# Mutations at the interface of a minibinder with dUTP diphosphatase

A loop arginine of the target, dUTP diphosphatase, met the starting binder in two ways, forming a salt bridge with an aspartate and lying against a phenylalanine ring. The rest of the site combined largely nonpolar strands with loops rich in glycine and proline. The 86-residue minibinder faced it mainly with three β-strands.

Target sequence: MTPTHKTTGSAGADLVCAKTITLQPNETALVSTGAYVPSGLPKGVALLLMARSSIAFKKRLMLSNGVGLIDSDYTDEIKCMYTNLNSEPVTLERGERVAQLMPVQFTYGVFPIEDNERKGGFGSTGN

Starting binder sequence: MRYEIAALAAEEFDEDDNPLTKFLFIILDKKTGELRSFVETFPHTPDIFDRAQAFIKRIVALGLSFDTIEEFAEEFQREIRDYLNN

Modelled complex:
């Protein structure tokens, strides 16, 4: 039985902390990664932003929204919203791996389709 | 155009704290609906993302068609690696 999506091999992208940050106990903060997709993603493609197991397990930082969904039209810097669940300060150093991204496909089955309602402009190459 | 290619760029650093740019290239084969991605990392330069985008536009404009997305992705990976390392 094959996995549910075809891009799950080792192709996920690790993101690093772009700027050292110390989170106080119970503080929620945005951790910069310097990552972005200025031109956007293909229609029907998104990115899942997930905490690395080591950061959740070893540092007890929780990605506050669980799993982030980066929509195809999101072009701002991808940041990780972490909450420090420790009673002590936790520091994430610049260059430390803090998250991972995985591209995924989805269909617009139950969602309203905005298209010209359909914004297929990037792929409208002449059919 | 059969293929649509997007690039995510992220900051990374080598062992000596020199800046690197990590790309996640994402390829959609519009004929089959298949998705493929791969990672490449380069020394950072201010124009590296613009160079990557220009190369993507050029490759997409060629209108190429491969038997499999894997063949396209492997060729694209070799070409952009060579291009951005120069």
């Amino acid at each position: 039985m094959t996995p549910t999506h075809k891009t799950t091999g080792s192709a996920g992208a690790d993101l690093v902390c772009a700027k050292t940050i110390t989170l106080q106990p119970n503080e929620t903060a945005l951790v910069s990664t310097g990552a972005y997709v200025p031109s956007g993603l293909p229609k029907g493609v998104a990115l899942l932003l997930m905490a690395r197991s080591s950061i959740a397990f070893k540092k007890r930082l929780m990605l506050s929204n669980g799993v982030g969904l980066i929509d195809s039209d999101y072009t701002d810097e991808i940041k990780c919203m972490y909450t420090n669940l420790n009673s002590e300060p936790v520091t994430l150093e610049r260059g430390e791996r803090v998250a991972q991204l995985m591209p995924v496909q989805f269909t617009y089955g139950v969602f309203p389709i905005e298209d010209n309602e359909r914004k297929g402009g990037f792929g409208s190459t002449g059919n | 155009m059969r293929y649509e290619i997007a690039a995510l760029a992220a900051e990374e650093f080598d062992e000596d704290d020199n800046p690197l740019t990590k790309f996640l290239f994402i390829i959609l084969d519009k004929k089959t609906g298949e998705l493929r991605s791969f990672v490449e990392t380069f020394p950072h330069t201010p124009d590296i993302f613009d160079r990557a985008q220009a190369f993507i536009k050029r490759i997409v404009a060629l209108g190429l068609s491969f038997d499999t997305i894997e063949e396209f992705a492997e060729e694209f990976q070799r070409e952009i690696r060579d291009y951005l390392n120069n």

All structures and outcomes described here were computed, and none was measured. Each design was built on the running best, initially the starting binder, and compared with it. Mutations always refer to the binder.

## The first strand and the target's backbone

The first design carried E4K+F13A. In the first strand, E4 had rested on target P42, and F13 against target V16, R94 and G95. Predicted affinity decreased sharply relative to the starting binder. The variant could not be placed reliably on the target. Removing the aromatic ring and reversing a charge were both plausible causes.

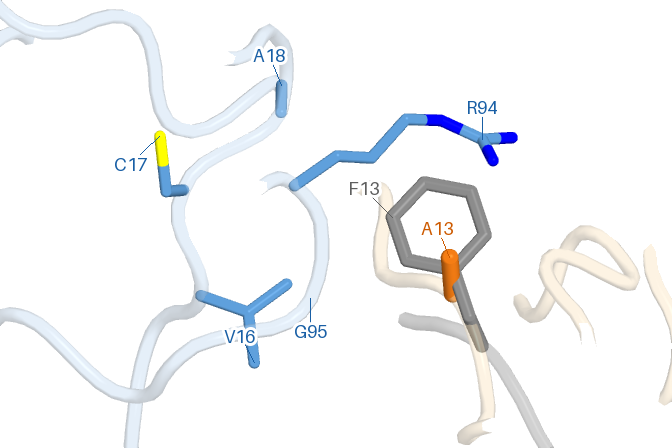
F13A laid onto the earlier pose near target V16, R94 and G95, with the old side chain gray, the new one orange and the target blue. Throughout, dashed lines are the polar contacts of just the one model drawn; some don't hold up in repeat predictions, and the text doesn't count them.

E4Y changed only the glutamate beside target P42. When it was introduced, the modelled complex was weaker. No dependable binding arrangement emerged, so contacts offered no explanation, although the position may prefer a negative charge or a slimmer side chain.

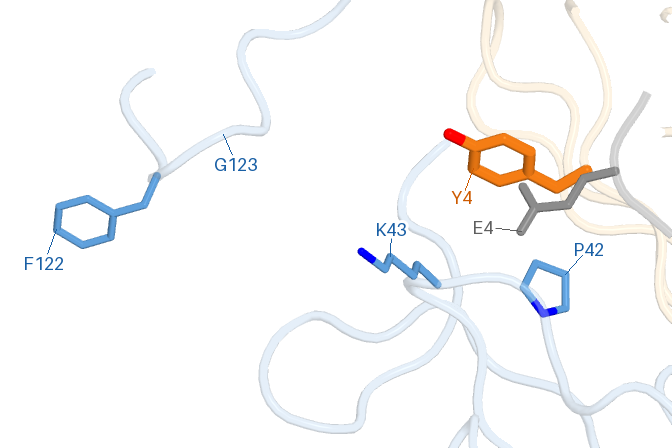
E4Y near target P42, K43, F122 and G123.

A10L+E11S replaced residues that had lain against target A35 and G34, respectively. This form was predicted to perform far worse than the running best. Its placement was again uncertain. Leucine may have been too bulky where the chains ran close together, but a cost from the serine could not be excluded.

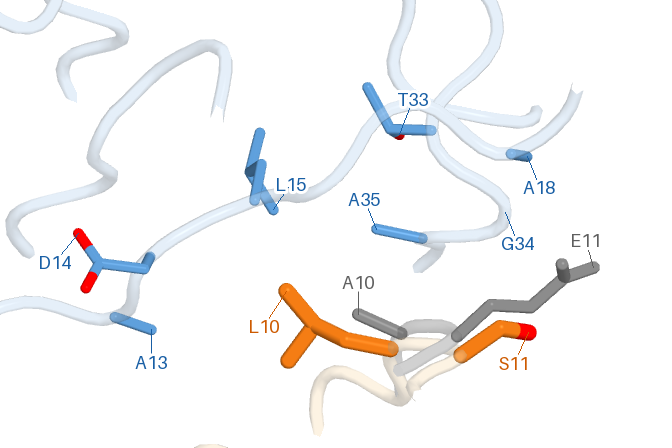
A10L+E11S with nearby target residues, including T33, G34 and A35.

A7P+E11A altered an alanine that grazed target Y36, V37 and P38, along with the glutamate on target G34. Computed binding was enhanced, and this mutant became the running best. Binder A11 formed a backbone hydrogen bond with target T33, while binder P7 made only light contact. The strand may have paired more closely, or proline may have restrained it in a useful shape; neither mutation was tested alone.

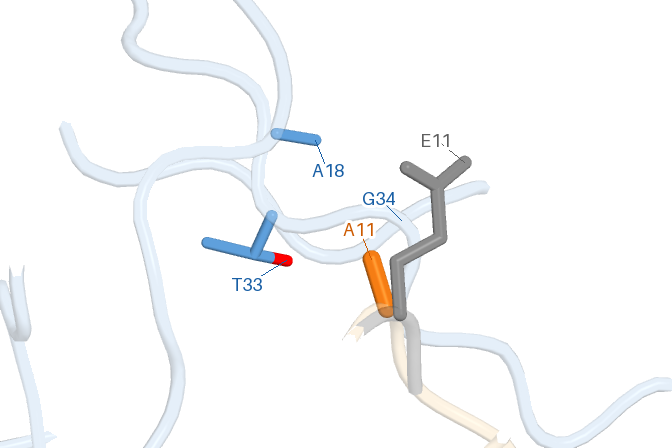
E11A beside target A18, T33 and G34.

A9I enlarged a residue whose backbone was hydrogen-bonded to that of target Y36. The variant was predicted to bind better and was kept, alongside A7P+E11A. Isoleucine retained the hydrogen bond and added side-chain contact with the same tyrosine. Its branched, nonpolar side chain probably suited both the strand conformation and the aromatic neighbor.

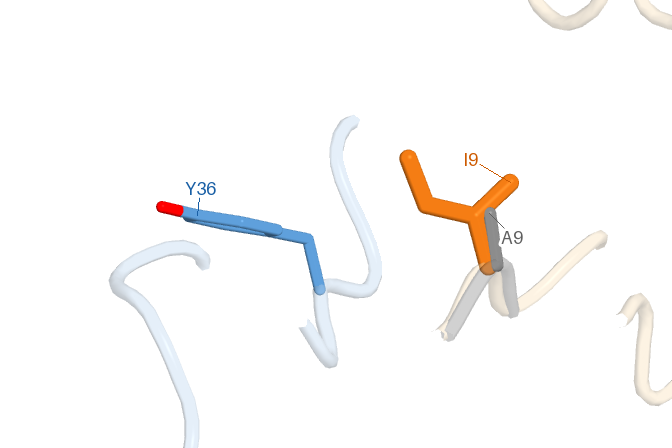
A9I beside target Y36.

## The face of the sheet

I9A+L35V restored alanine beside target Y36 and shortened a third-strand leucine that had reached target V45, P103, V104 and Q105. Against the running best, predicted affinity fell steeply. Binder A9 still bonded to and touched the tyrosine. Binder V35 gained a backbone hydrogen bond to target T8 but kept only Q105 of its former partners. Lost nonpolar contact there probably compounded the cost of giving up isoleucine.

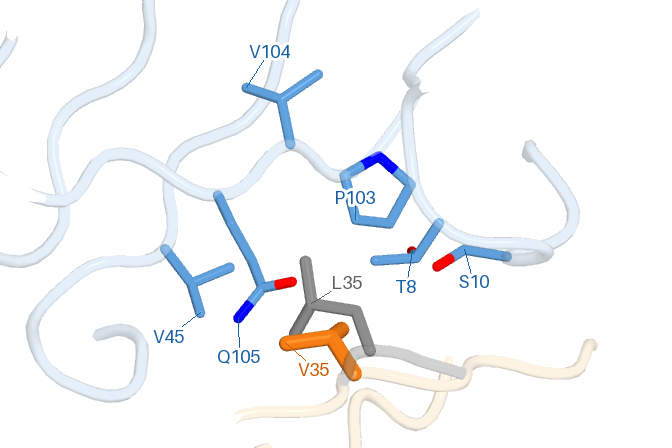
L35V among target T8, S10, V45, P103, V104 and Q105.

In L8M+K22G, the original leucine had sat against target V37 and L101, and the second-strand lysine had hydrogen-bonded to the backbone of target D14. With these mutations, the predicted complex was much weaker. Methionine kept the leucine's partners, but glycine made no lasting contact. The binder shifted, parting L24 from target P103 and V39 from target A13. The missing bond and glycine's flexibility were plausible causes, though methionine may have contributed.

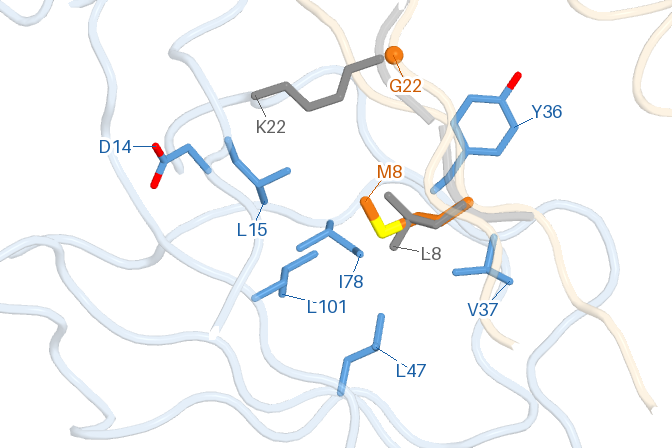
L8M+K22G with surrounding target residues, including D14, V37 and L101.

R36N replaced a third-strand arginine that had no stable contact with the target. This form performed worse than the running best in the predictions. Asparagine found no partner either, while binder L24 lost target P103 and binder V39 lost target A13. The effect seemed indirect, perhaps reflecting asparagine's low preference for β-strands.

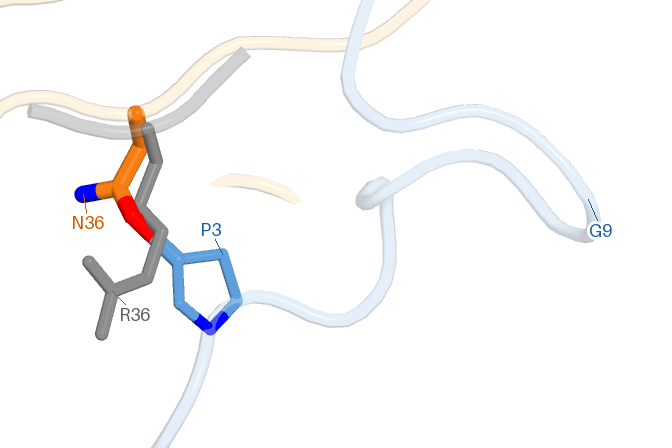
R36N with target P3 and G9.

L8T+I26D put polar side chains where leucine had met target V37 and L101 and isoleucine had met target P103. The mutant's computed binding was greatly diminished. Neither new residue held a contact, the binder moved, and its L35 separated from target P103 and V104. This nonpolar patch was probably a poor setting for polar groups, especially a carboxylate, which is costly to remove from water.

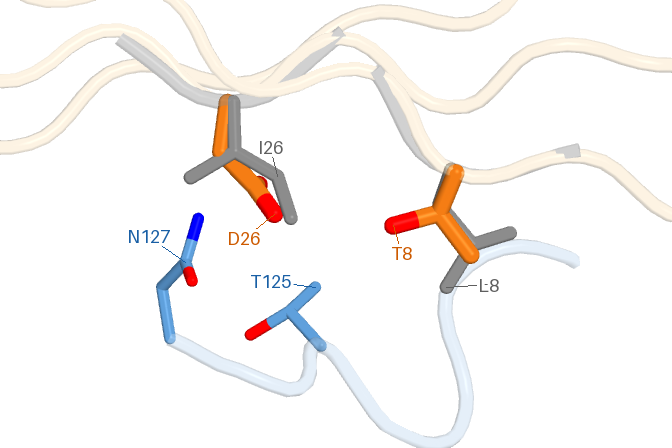
L8T+I26D near target T125 and N127, with the old binder laid onto the new pose.

## The rim and the target's loops

E12V+F13Q changed a glutamate that brushed target V16 and the phenylalanine then lying against target V16, A18, R94 and G95. The variant was dropped, with far worse predicted binding. Valine remained marginal, while glutamine touched only target R94, forming a hydrogen bond. Binder I9 gained target P38, but the backbone bond to target T33 and contacts with target L101 and P103 disappeared. The new hydrogen bond apparently could not replace the ring's broad surface.

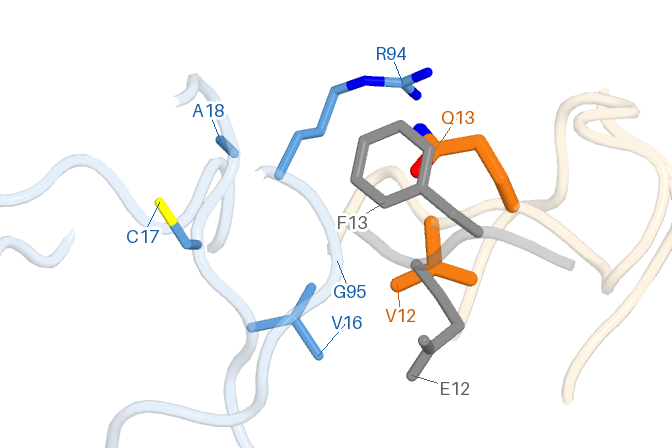
E12V+F13Q near target V16, C17, A18, R94 and G95.

E12R+Q53M reversed the charge beside target V16 and replaced a first-helix glutamine that was hydrogen-bonded to target S39. Predicted affinity decreased relative to the running best. Arginine settled against V16 and methionine against S39, without the hydrogen bond, and binder V39 lost target A13. Either the missing bond or the charge reversal could have been responsible.

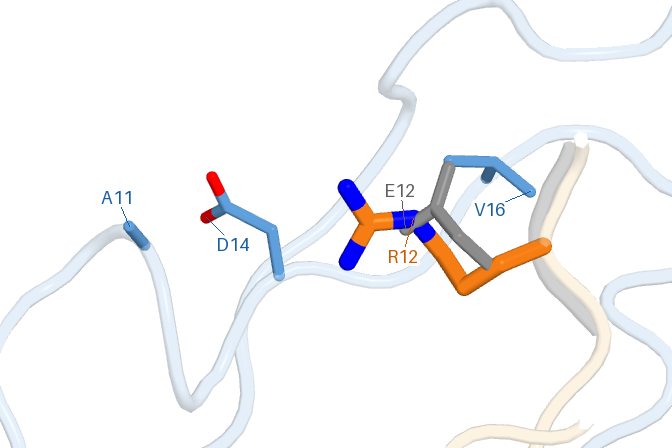
E12R near target A11, D14 and V16.

R36Y+F49V exchanged the unengaged third-strand arginine and a first-helix phenylalanine that had rested on target P38. The modelled complex was tighter, and both mutations joined the running best. The new tyrosine lay against target G9 and hydrogen-bonded to its backbone, while valine only skimmed target Y36 and P38. Binder L8, I9 and L24 gained target L47, P38 and G12, respectively, although binder A6 lost target P42. Glycine's accessible backbone plausibly suited a flat ring, but the smaller valine may also have let the sheet settle.

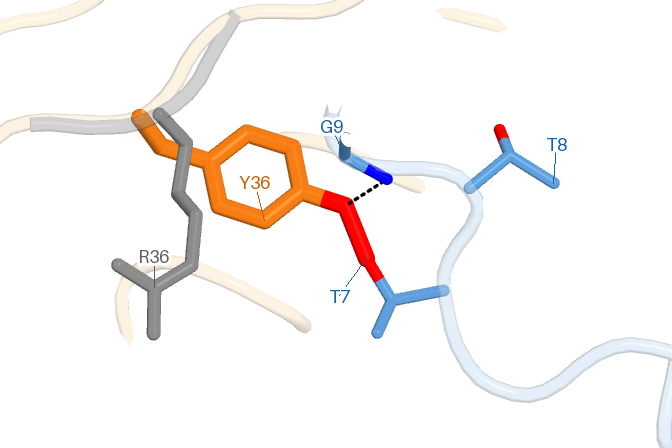
R36Y beside target T7, T8 and G9.

S37N+R78W altered a third-strand serine hydrogen-bonded to the backbone of target S10 and a second-helix arginine with no persistent target partner. This form was predicted to perform on a par with the running best and was not retained. Asparagine preserved the bonding and reached target P103, while tryptophan stayed unengaged. Either small polar residue appeared adequate at position 37.

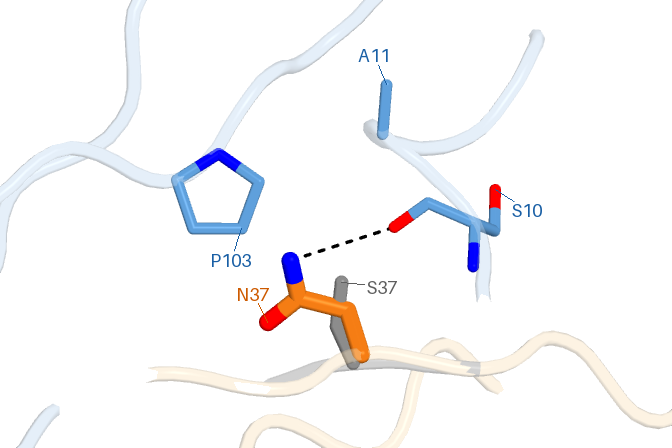
S37N beside target S10, A11 and P103.

E74N neutralized a second-helix glutamate in faint contact with target K6 and T7. Predicted binding was preserved, and the running best stood. Asparagine made no lasting contact, suggesting that the original interaction had contributed little.

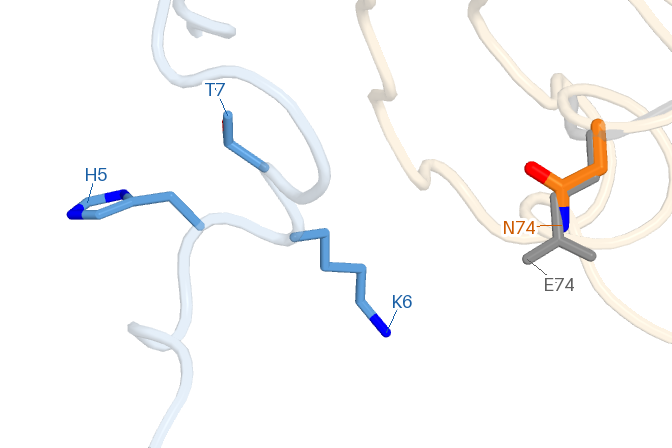
E74N with target H5, K6 and T7.

E12W+E74D replaced E12, by then in a salt bridge with target R97, and shortened the glutamate near target K6 and T7. The variant brought no predicted gain or loss and was set aside. Tryptophan spread over target D14, L15, V16 and R97, while aspartate found no partner. The added surface may have offset the loss of the salt bridge, of binder Y36's packing against target G9 and of binder S37's backbone pairing with target S10.

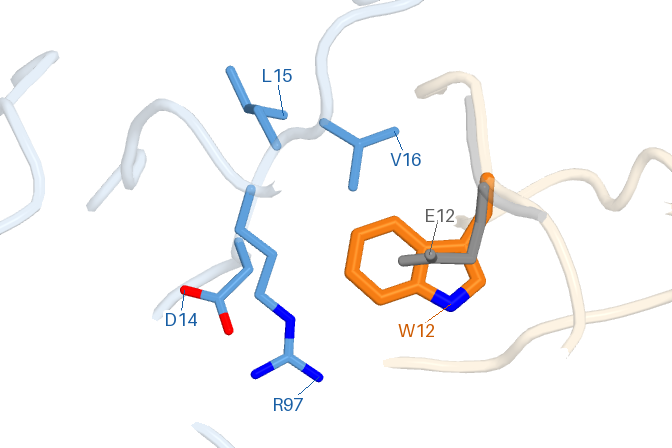
E12W beside target D14, L15, V16 and R97.

## Packing along the first and second strands

F13S+E34M removed the ring from target V16, R94 and G95 and changed a third-strand glutamate that lacked a stable contact. Computed affinity fell below that of the running best. Serine hydrogen-bonded to R94, and methionine remained unengaged. The binder shifted, with L8 losing target L47 and L24 losing target G12 and P103. As with glutamine, a polar contact seemed a poor substitute for the ring.

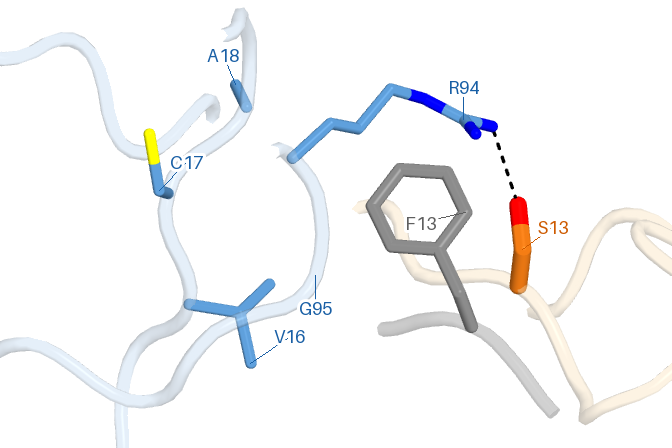
F13S near target V16, C17, A18, R94 and G95.

E4M+L24S changed the glutamate on target P42 and a second-strand leucine that had covered target G12, A13 and P103. With this pair, the predicted complex was weaker. Methionine still met P42, but serine only grazed A13, and the binder changed position. Loss of the leucine's packing was a likely cause, although removing the glutamate may also have mattered.

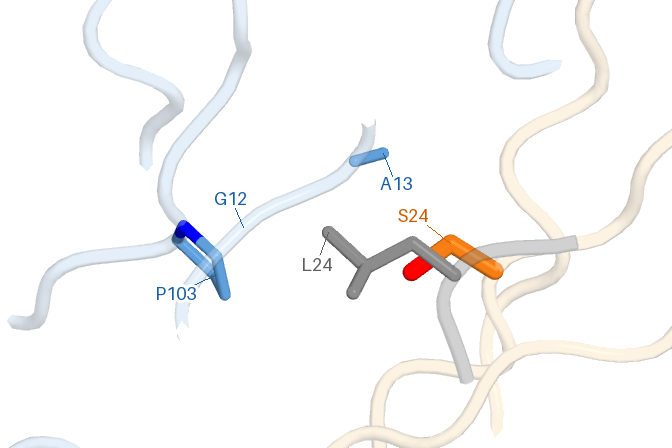
L24S beside target G12, A13 and P103.

## What the target favored

The best design overall carried A7P+A9I+E11A+R36Y+F49V and was predicted to bind far better than the starting binder, with a confidently modelled interface.

Final binder sequence: MRYEIAPLIAAEFDEDDNPLTKFLFIILDKKTGELYSFVETFPHTPDIVDRAQAFIKRIVALGLSFDTIEEFAEEFQREIRDYLNN

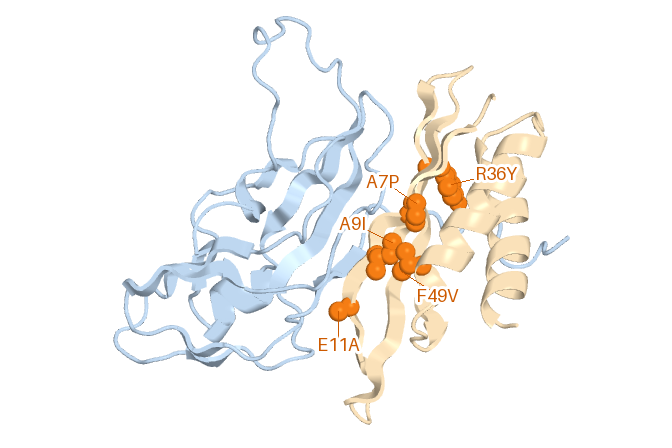
The final complex, with the target pale blue, the binder pale orange and side chains that differ from the start as orange spheres.

The predictions favored a nonpolar sheet face: binder L8 against target V37, L47 and L101, and binder L24, I26 and L35 around target P103. Along the first strand, they favored isoleucine at position 9 against target Y36, the only improvement isolated by a single mutation. Paired mutations pointed to proline at 7, small side chains at 10 and 11, and an aromatic ring at 13 against target V16, R94 and G95.

Around that face, the favored design directed hydrogen bonds from binder K22, Y36 and S37 to the target backbone, and from binder Q53 to target S39. Its tyrosine at 36 came together with a smaller residue at 49. It kept glutamate at 4, and its acidic residues at 12 and 17 paired with target R97 and R94, although tryptophan was tolerated at 12 and position 17 was never varied. Binder positions 74 and 78 appeared indifferent to the changes tried.

The predictions disfavored tyrosine at 4 and asparagine at 36. With the caution due to paired mutations, they also argued against bulk at 10, glycine at 22, and smaller or polar replacements at 8, 13, 24, 26 and 35, even where a new hydrogen bond formed.